# Mutating a nanobody against a DUF6659 family protein

The target is a DUF6659 family protein from Nitrosopumilus sp.

Target sequence: MAIITSKKIKNFDDICKKILQNKDIRYICILNKMGNLILEKKQNRVKFLLPDKKSRGLYLKLKLESSLIKDFDDELGQLEFIVTYRKKIQMISIPIYGNLVMISVKKNANSRLIANTVLNLFRKIIN

Starting nanobody, numbered sequentially: EVQLVESGGGVVQPGGSLRLSCVASRIPLSYYSMAWYRQTPGNQRDWLATIFSDDATDYADSVKGRFTVSRDNAKNTVYLQMNSLRPEDTALYYCRDRVHNYWGQGTLVTVSS

Folding the sequences together gives this model.
Amino acid sequence: MAIITSKKIKNFDDICKKILQNKDIRYICILNKMGNLILEKKQNRVKFLLPDKKSRGLYLKLKLESSLIKDFDDELGQLEFIVTYRKKIQMISIPIYGNLVMISVKKNANSRLIANTVLNLFRKIIN
Amino acid sequence: EVQLVESGGGVVQPGGSLRLSCVASRIPLSYYSMAWYRQTPGNQRDWLATIFSDDATDYADSVKGRFTVSRDNAKNTVYLQMNSLRPEDTALYYCRDRVHNYWGQGTLVTVSS
Repeated sequence: MAIITSKKIKNFDDICKKILQNKDIRYICILNKMGNLILEKKQNRVKFLLPDKKSRGLYLKLKLESSLIKDFDDELGQLEFIVTYRKKIQMISIPIYGNLVMISVKKNANSRLIANTVLNLFRKIIN
Repeated sequence: EVQLVESGGGVVQPGGSLRLSCVASRIPLSYYSMAWYRQTPGNQRDWLATIFSDDATDYADSVKGRFTVSRDNAKNTVYLQMNSLRPEDTALYYCRDRVHNYWGQGTLVTVSS
């Protein structure tokens, strides 16, 4: 497993800190090309809904899903994000340069606004 | 190569306290989530606590209120403060980040009945 560079991880850390200022966000993580966790931050006092092992399985499935449907980017345009609505939470998956940013938000959050804000922040600093 | 080295284990009476340390090399812990696990013979490793890079924490119900995870980024070290120890807390204690597959040798905690 390749170790991410100090400069790249600092950039991800800075963006995730900014994103987590929005109190509607429960959790944010970044997955590498292999679906492995690079970085994560949790909103204080938010409790995880899944045990660690189940969460890891979910992340792998989300990364696979985004990778599979990007096959249609030439025809449909580049995939920007996927939102999954659930009764307890919403989940946002954003493919960024081979990585996947996954965001868990409150049930009633404005997930489209959050997704666009996050996408723009990552696009500004990832080269 | 990344190394995680646990220390601070020992023998303690029920009701006592211990502070475990986990020192990391070759990765800056300031960016990573770190977790503590424990293992008894013949059993899987049980998750106990996680501290995130922004110092948010989460705990297993079995240790909530008794154990506190913390970090010192300047020393690249994560701590597990264990209070009100019970005989069932006797185990080999490990730290781990969620990116690495390394497990150290652990540090043994024995709570005598």

All structures and binding effects here are inferred by computation rather than observed.

## Trial 1: Phenylalanine 52 to tryptophan

Relative to the starting design, mutating phenylalanine 52 to tryptophan in CDR2 strengthens the predicted association. Either ring rests against the target's Glu40, Lys42 and Phe48, but the larger indole may cover them better. Elsewhere, binder Asp58 gains a salt bridge to target Lys42, and binder Val99 gains packing against Glu40 while binder Ser33 loses it. This variant becomes the working design.

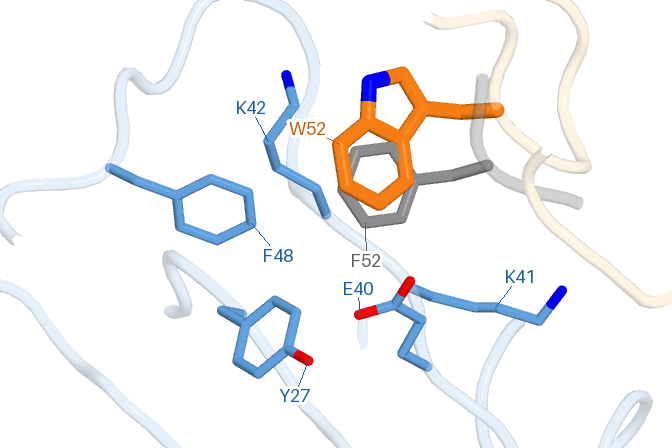
Phenylalanine 52 (gray) to tryptophan (orange), with target residues including Glu40, Lys42 and Phe48 in blue. Here and below, any dashes link polar atoms that lie close in one sampled model; the text follows the consensus of the predictions, so the two can differ.

## Trial 2: Alanine 56 to threonine, aspartate 58 to glutamate

With alanine 56 to threonine and aspartate 58 to glutamate in CDR2, the variant is computed to bind about as well as the working design. Threonine makes fuller contact with target Asn44, and glutamate preserves the bridge to target Lys42, so either acid seems to serve. Neither mutation is kept.

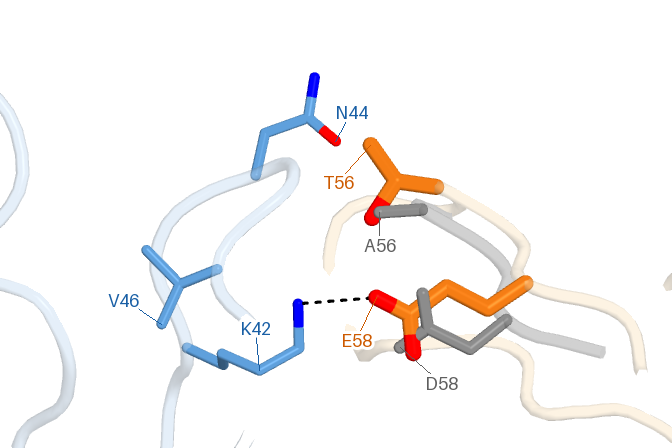
Alanine 56 to threonine and aspartate 58 to glutamate, with target Lys42, Asn44 and Val46.

## Trial 3: Valine 99 to phenylalanine

Change valine 99 to phenylalanine in CDR3, and the nanobody is predicted to bind far less readily. Valine nestles against target Leu37, Ile38 and Glu40, whereas the variant cannot be placed reliably. The site may be too tight for a ring, and valine stays.

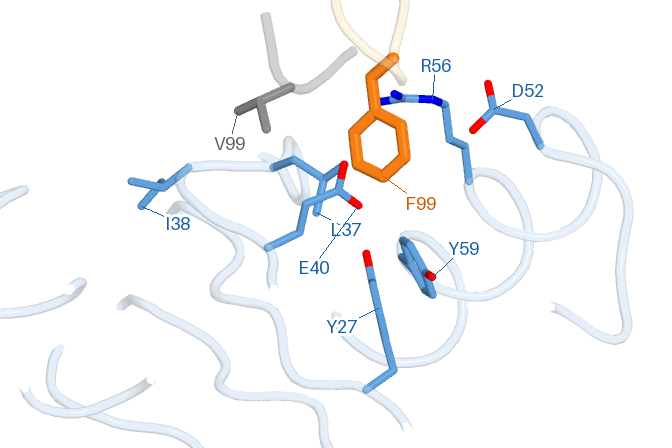
Valine 99 to phenylalanine, overlaid on the earlier pose, with target Leu37, Ile38 and Glu40.

## Trial 4: Serine 53 to glycine, valine 99 to phenylalanine

Relative to the working design, serine 53 to glycine with valine 99 to phenylalanine greatly weakens the modelled association. Glycine removes the CDR2 side chain that hydrogen-bonds to target Lys41, and no dependable structure emerges. Phe99 is already very costly alone, so glycine's share is unknown. Both are dropped.

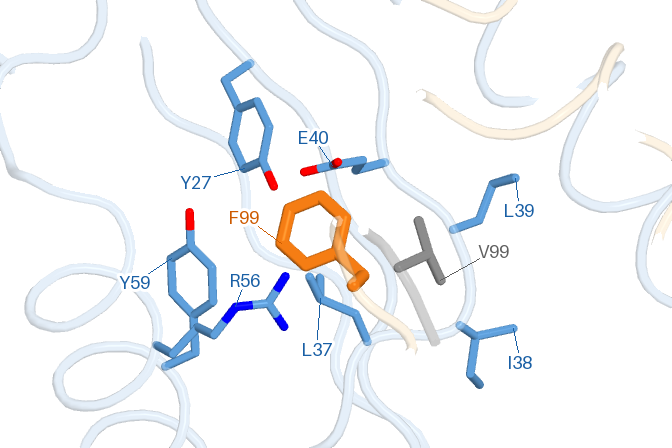
Valine 99 to phenylalanine in the double mutant, overlaid on the earlier pose, with target Leu37, Ile38 and Glu40.

## Trial 5: Tyrosine 32 to phenylalanine

By the model's reckoning, tyrosine 32 to phenylalanine in CDR1 gives a weaker binder than the working design. Tyrosine only grazes target Ile9, Ile38 and Leu39, and the variant's placement is uncertain. These contacts do not explain why the hydroxyl matters. Tyrosine remains.

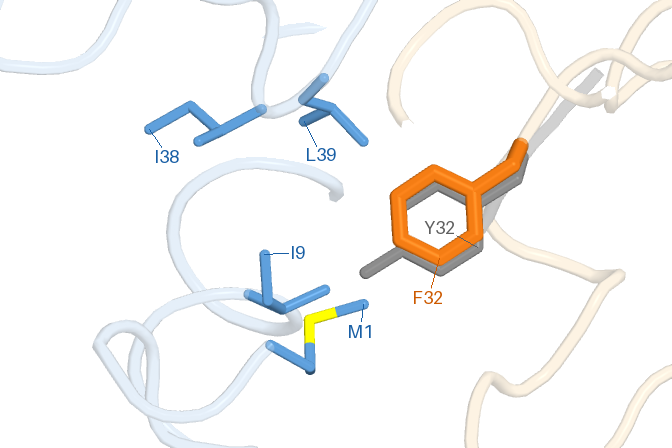
Tyrosine 32 to phenylalanine, with target Ile9, Ile38 and Leu39.

## Trial 6: Tryptophan 52 to phenylalanine, aspartate 54 to serine

Mutate tryptophan 52 to phenylalanine and aspartate 54 to serine in CDR2, and predicted binding is about as before. Phenylalanine keeps tryptophan's partners. Where aspartate only brushes target Lys42, serine hydrogen-bonds to its backbone and lies against target Lys41.

Binder Ser33 regains packing with target Glu40 as binder Val99 loses it, binder Ser53 bonds to the Glu40 backbone, and binder Ala56 meets Lys42. The new contacts may offset the smaller ring. The working design is unchanged.

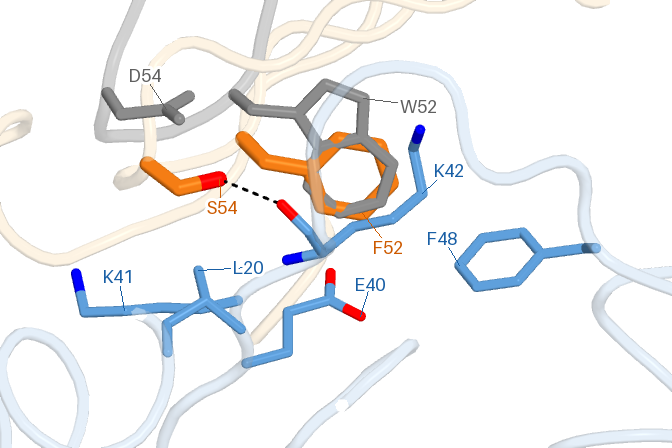
Tryptophan 52 to phenylalanine and aspartate 54 to serine, with target Glu40, Lys41, Lys42 and Phe48.

## Trial 7: Tyrosine 31 to serine

Against the working design, tyrosine 31 to serine in CDR1 sharply weakens the computed association. The ring lies across Ile9, Lys10 and Asp13 on a target helix, a surface serine is probably too short to cover. The variant has no trustworthy placement and is discarded.

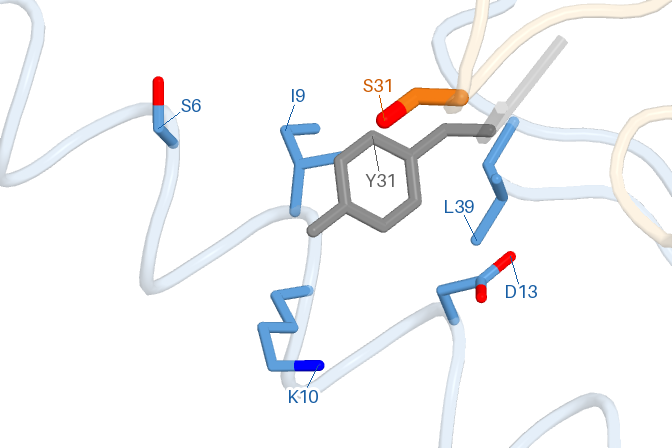
Tyrosine 31 to serine, with target Ile9, Lys10 and Asp13.

## Trial 8: Tyrosine 32 to lysine

The tyrosine 32 to lysine variant is predicted to be a far weaker binder than the working design. Its position is unresolved, but a charge may sit poorly near the target's nonpolar Ile9, Ile38 and Leu39. Tyrosine, which is retained, might also help shape CDR1.

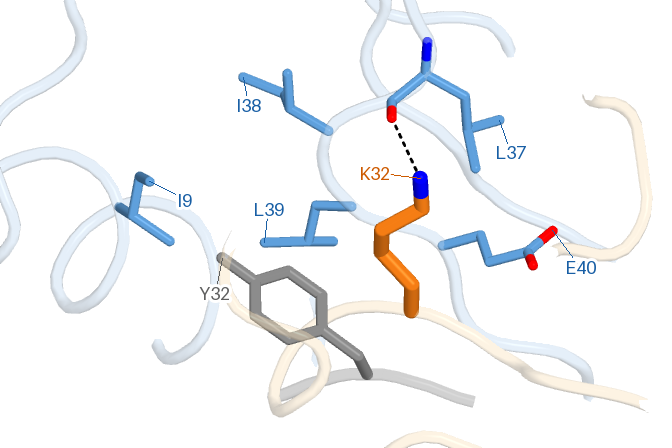
Tyrosine 32 to lysine, with target Ile9, Ile38 and Leu39.

## Trial 9: Arginine 98 to isoleucine

Change arginine 98 to isoleucine in CDR3, and the nanobody is expected to bind much less readily. Arginine forms salt bridges with target Glu40 and Asp52, plus a backbone hydrogen bond with target Arg56 despite their like charges. Isoleucine cannot pair with the acids, which likely explains the loss, although the variant's geometry is uncertain. Arginine stays.

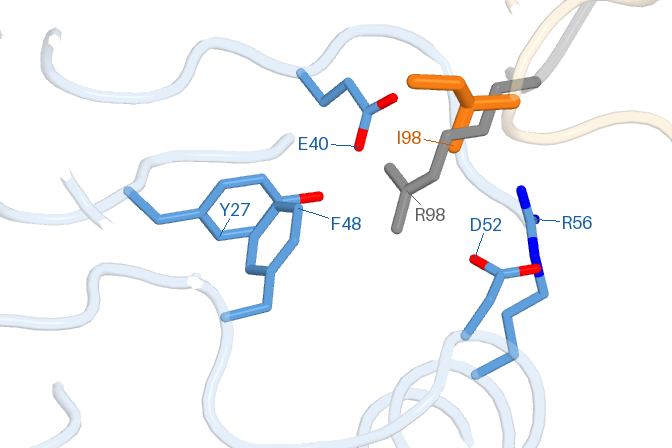
Arginine 98 to isoleucine, overlaid on the earlier pose, with target Glu40, Asp52 and Arg56.

## Trial 10: Leucine 29 to isoleucine, tyrosine 102 to phenylalanine

Relative to the working design, leucine 29 to isoleucine in CDR1 with tyrosine 102 to phenylalanine in CDR3 strengthens the predicted association. Neither residue at 29 makes a lasting target contact, nor does Tyr102. Phe102, however, settles against target Met1 and Ile3, and binder Val2 and His100 also reach Ile3.

Shedding the hydroxyl plausibly suits this nonpolar patch, though the trial does not separate the mutations. Both enter the working design.

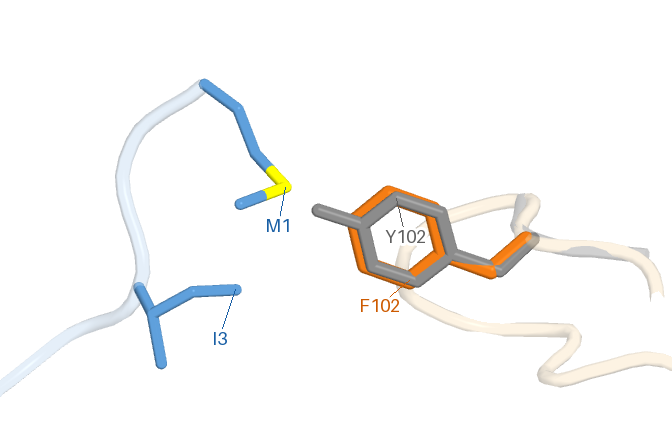
Tyrosine 102 to phenylalanine, with target Met1 and Ile3.

## Trial 11: Serine 53 to tyrosine, aspartate 58 to tryptophan

By the model's reckoning, serine 53 to tyrosine with aspartate 58 to tryptophan gives a far weaker binder than the working design. The original CDR2 residues supply a hydrogen bond to target Lys41 and a salt bridge to target Lys42. Bulky rings may forfeit both and crowd the strand, but no reliable structure shows this. Neither is kept.

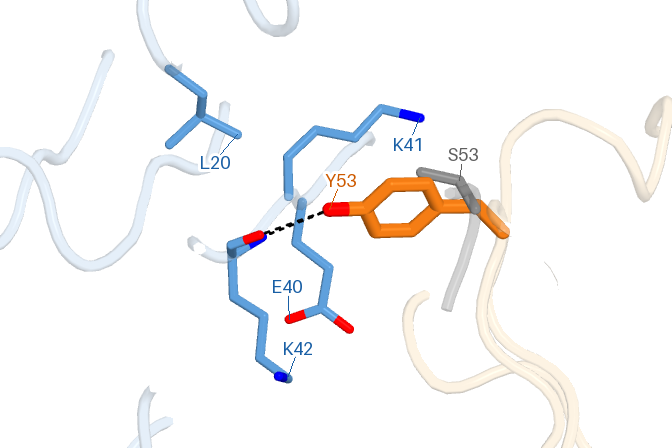
Serine 53 to tyrosine, with target Glu40, Lys41 and Lys42.

## Trial 12: Serine 30 to arginine

Mutate serine 30 to arginine in CDR1, and the nanobody is predicted to bind more readily. Neither side chain touches the target consistently, so the contacts leave this gain unexplained. Arg30 joins the working design.

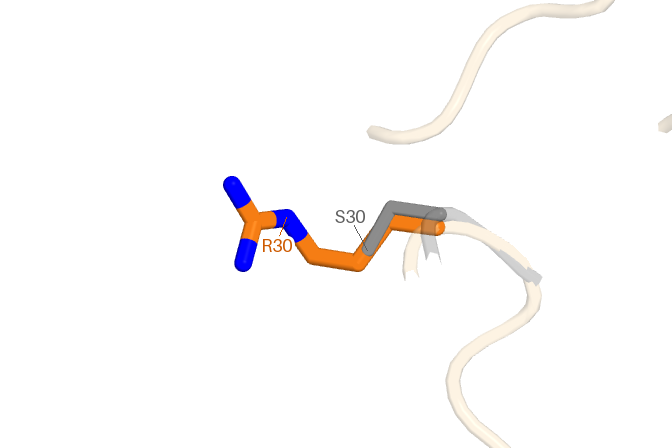
Serine 30 to arginine, with no target residue near enough to draw.

## Trial 13: Tyrosine 31 to lysine

Compared with the working design, tyrosine 31 to lysine greatly weakens the modelled association. Lysine could in principle pair with target Asp13, but the variant cannot be positioned with confidence. As with serine, the likely cost is losing a broad ring against target Ile9, Lys10 and Asp13. Tyrosine is kept.

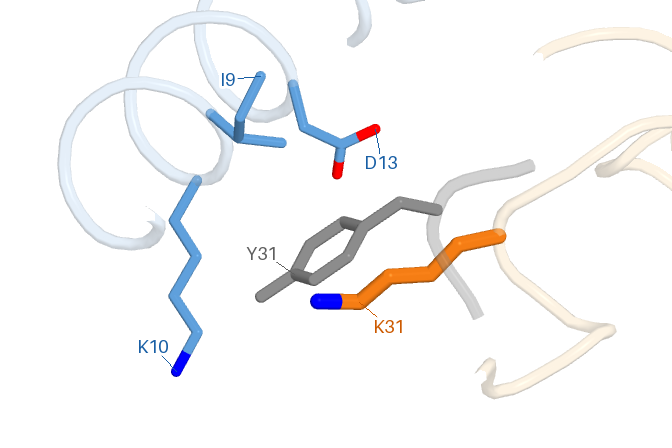
Tyrosine 31 to lysine, with target Ile9, Lys10 and Asp13.

## Trial 14: Tryptophan 52 to tyrosine, phenylalanine 102 to tyrosine

The variant combining tryptophan 52 to tyrosine and phenylalanine 102 to tyrosine is computed to be a much weaker binder than the working design. Tyr52 still meets target Glu40, Lys42 and Phe48, but Tyr102 loses hold of target Met1. Binder Asp58 gains packing against Lys42, while binder Val99 parts from Glu40. Either new hydroxyl, or the smaller ring at 52, could be responsible. Both mutations are dropped.

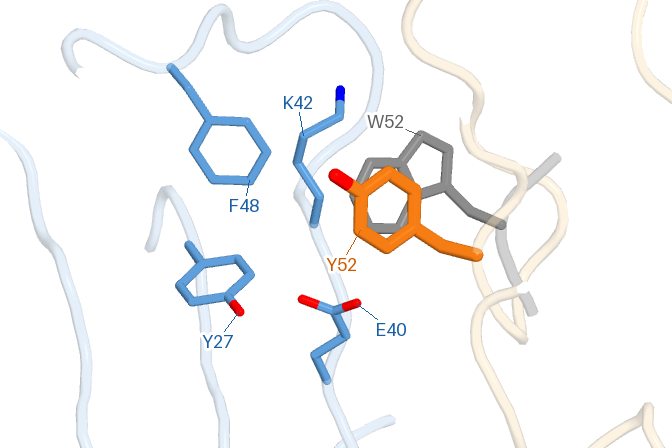
Tryptophan 52 to tyrosine, with target Glu40, Lys42 and Phe48.

## Trial 15: Tryptophan 52 to asparagine

Change tryptophan 52 to asparagine, and the nanobody is expected to bind far less readily. Asparagine only skims target Lys42 and misses target Glu40 and Phe48. Binder Asp58 loses its salt bridge, and binder Ser33 loses the packing against Glu40 that it has by this stage. A large ring thus appears to support neighboring contacts too. Tryptophan remains.

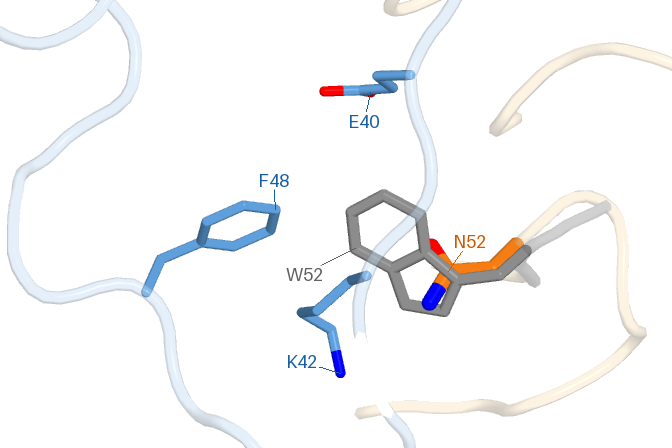
Tryptophan 52 to asparagine, with target Glu40, Lys42 and Phe48.

## Trial 16: Histidine 100 to arginine

Relative to the working design, histidine 100 to arginine in CDR3 weakens the predicted association. Histidine rests against target Met1 and Ile3, while arginine finds no consistent partner. A compact ring probably suits this nonpolar patch better than a long charged chain, and histidine stays.

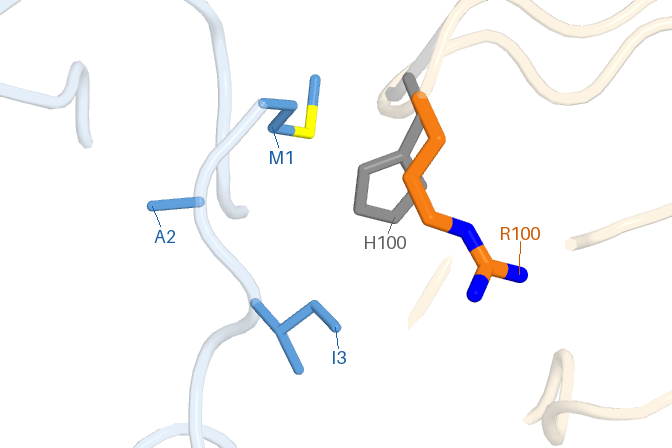
Histidine 100 to arginine, with target Met1, Ala2 and Ile3.

## The resulting design and what the target favors

The best design carries leucine 29 to isoleucine, serine 30 to arginine, phenylalanine 52 to tryptophan and tyrosine 102 to phenylalanine. It is predicted to bind far better than the starting nanobody, with moderate confidence in its interface.

Final sequence: EVQLVESGGGVVQPGGSLRLSCVASRIPIRYYSMAWYRQTPGNQRDWLATIWSDDATDYADSVKGRFTVSRDNAKNTVYLQMNSLRPEDTALYYCRDRVHNFWGQGTLVTVSS

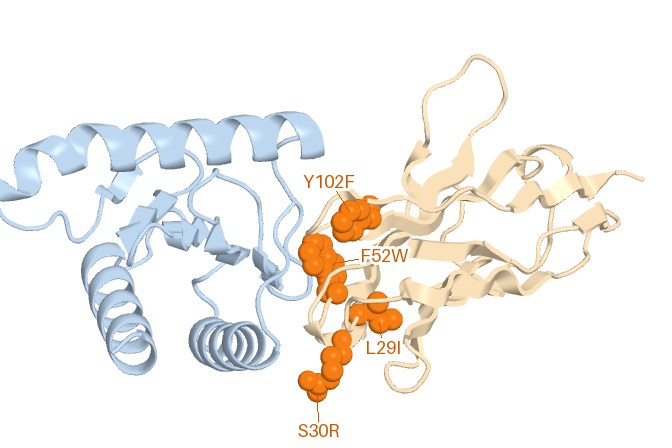
The final complex, with the target pale blue, the binder pale orange and the mutated side chains as orange spheres.

The predictions favor binder rings on several surfaces: Tyr31 on the target helix bearing Ile9, Tyr32 beside it, Trp52 over target Glu40, Lys42 and Phe48, and His100 and Phe102 at the target's nonpolar N-terminus. They also favor a positive charge at binder position 98 for target Glu40 and Asp52, and a compact hydrophobe at 99 for target Leu37 and Ile38. Less directly, they support a small hydrogen-bonding residue at 53 and an acid at 58, facing target Lys41 and Lys42. Arginine at 30 is favored without an evident contact.

In the binder, the predictions argue against giving up the rings at 31, 32 or 52, the hydroxyl at 32 or the charge at 98. They also disfavor a bulky ring at 99, arginine at 100, large aromatics together at 53 and 58, and tyrosines together at 52 and 102.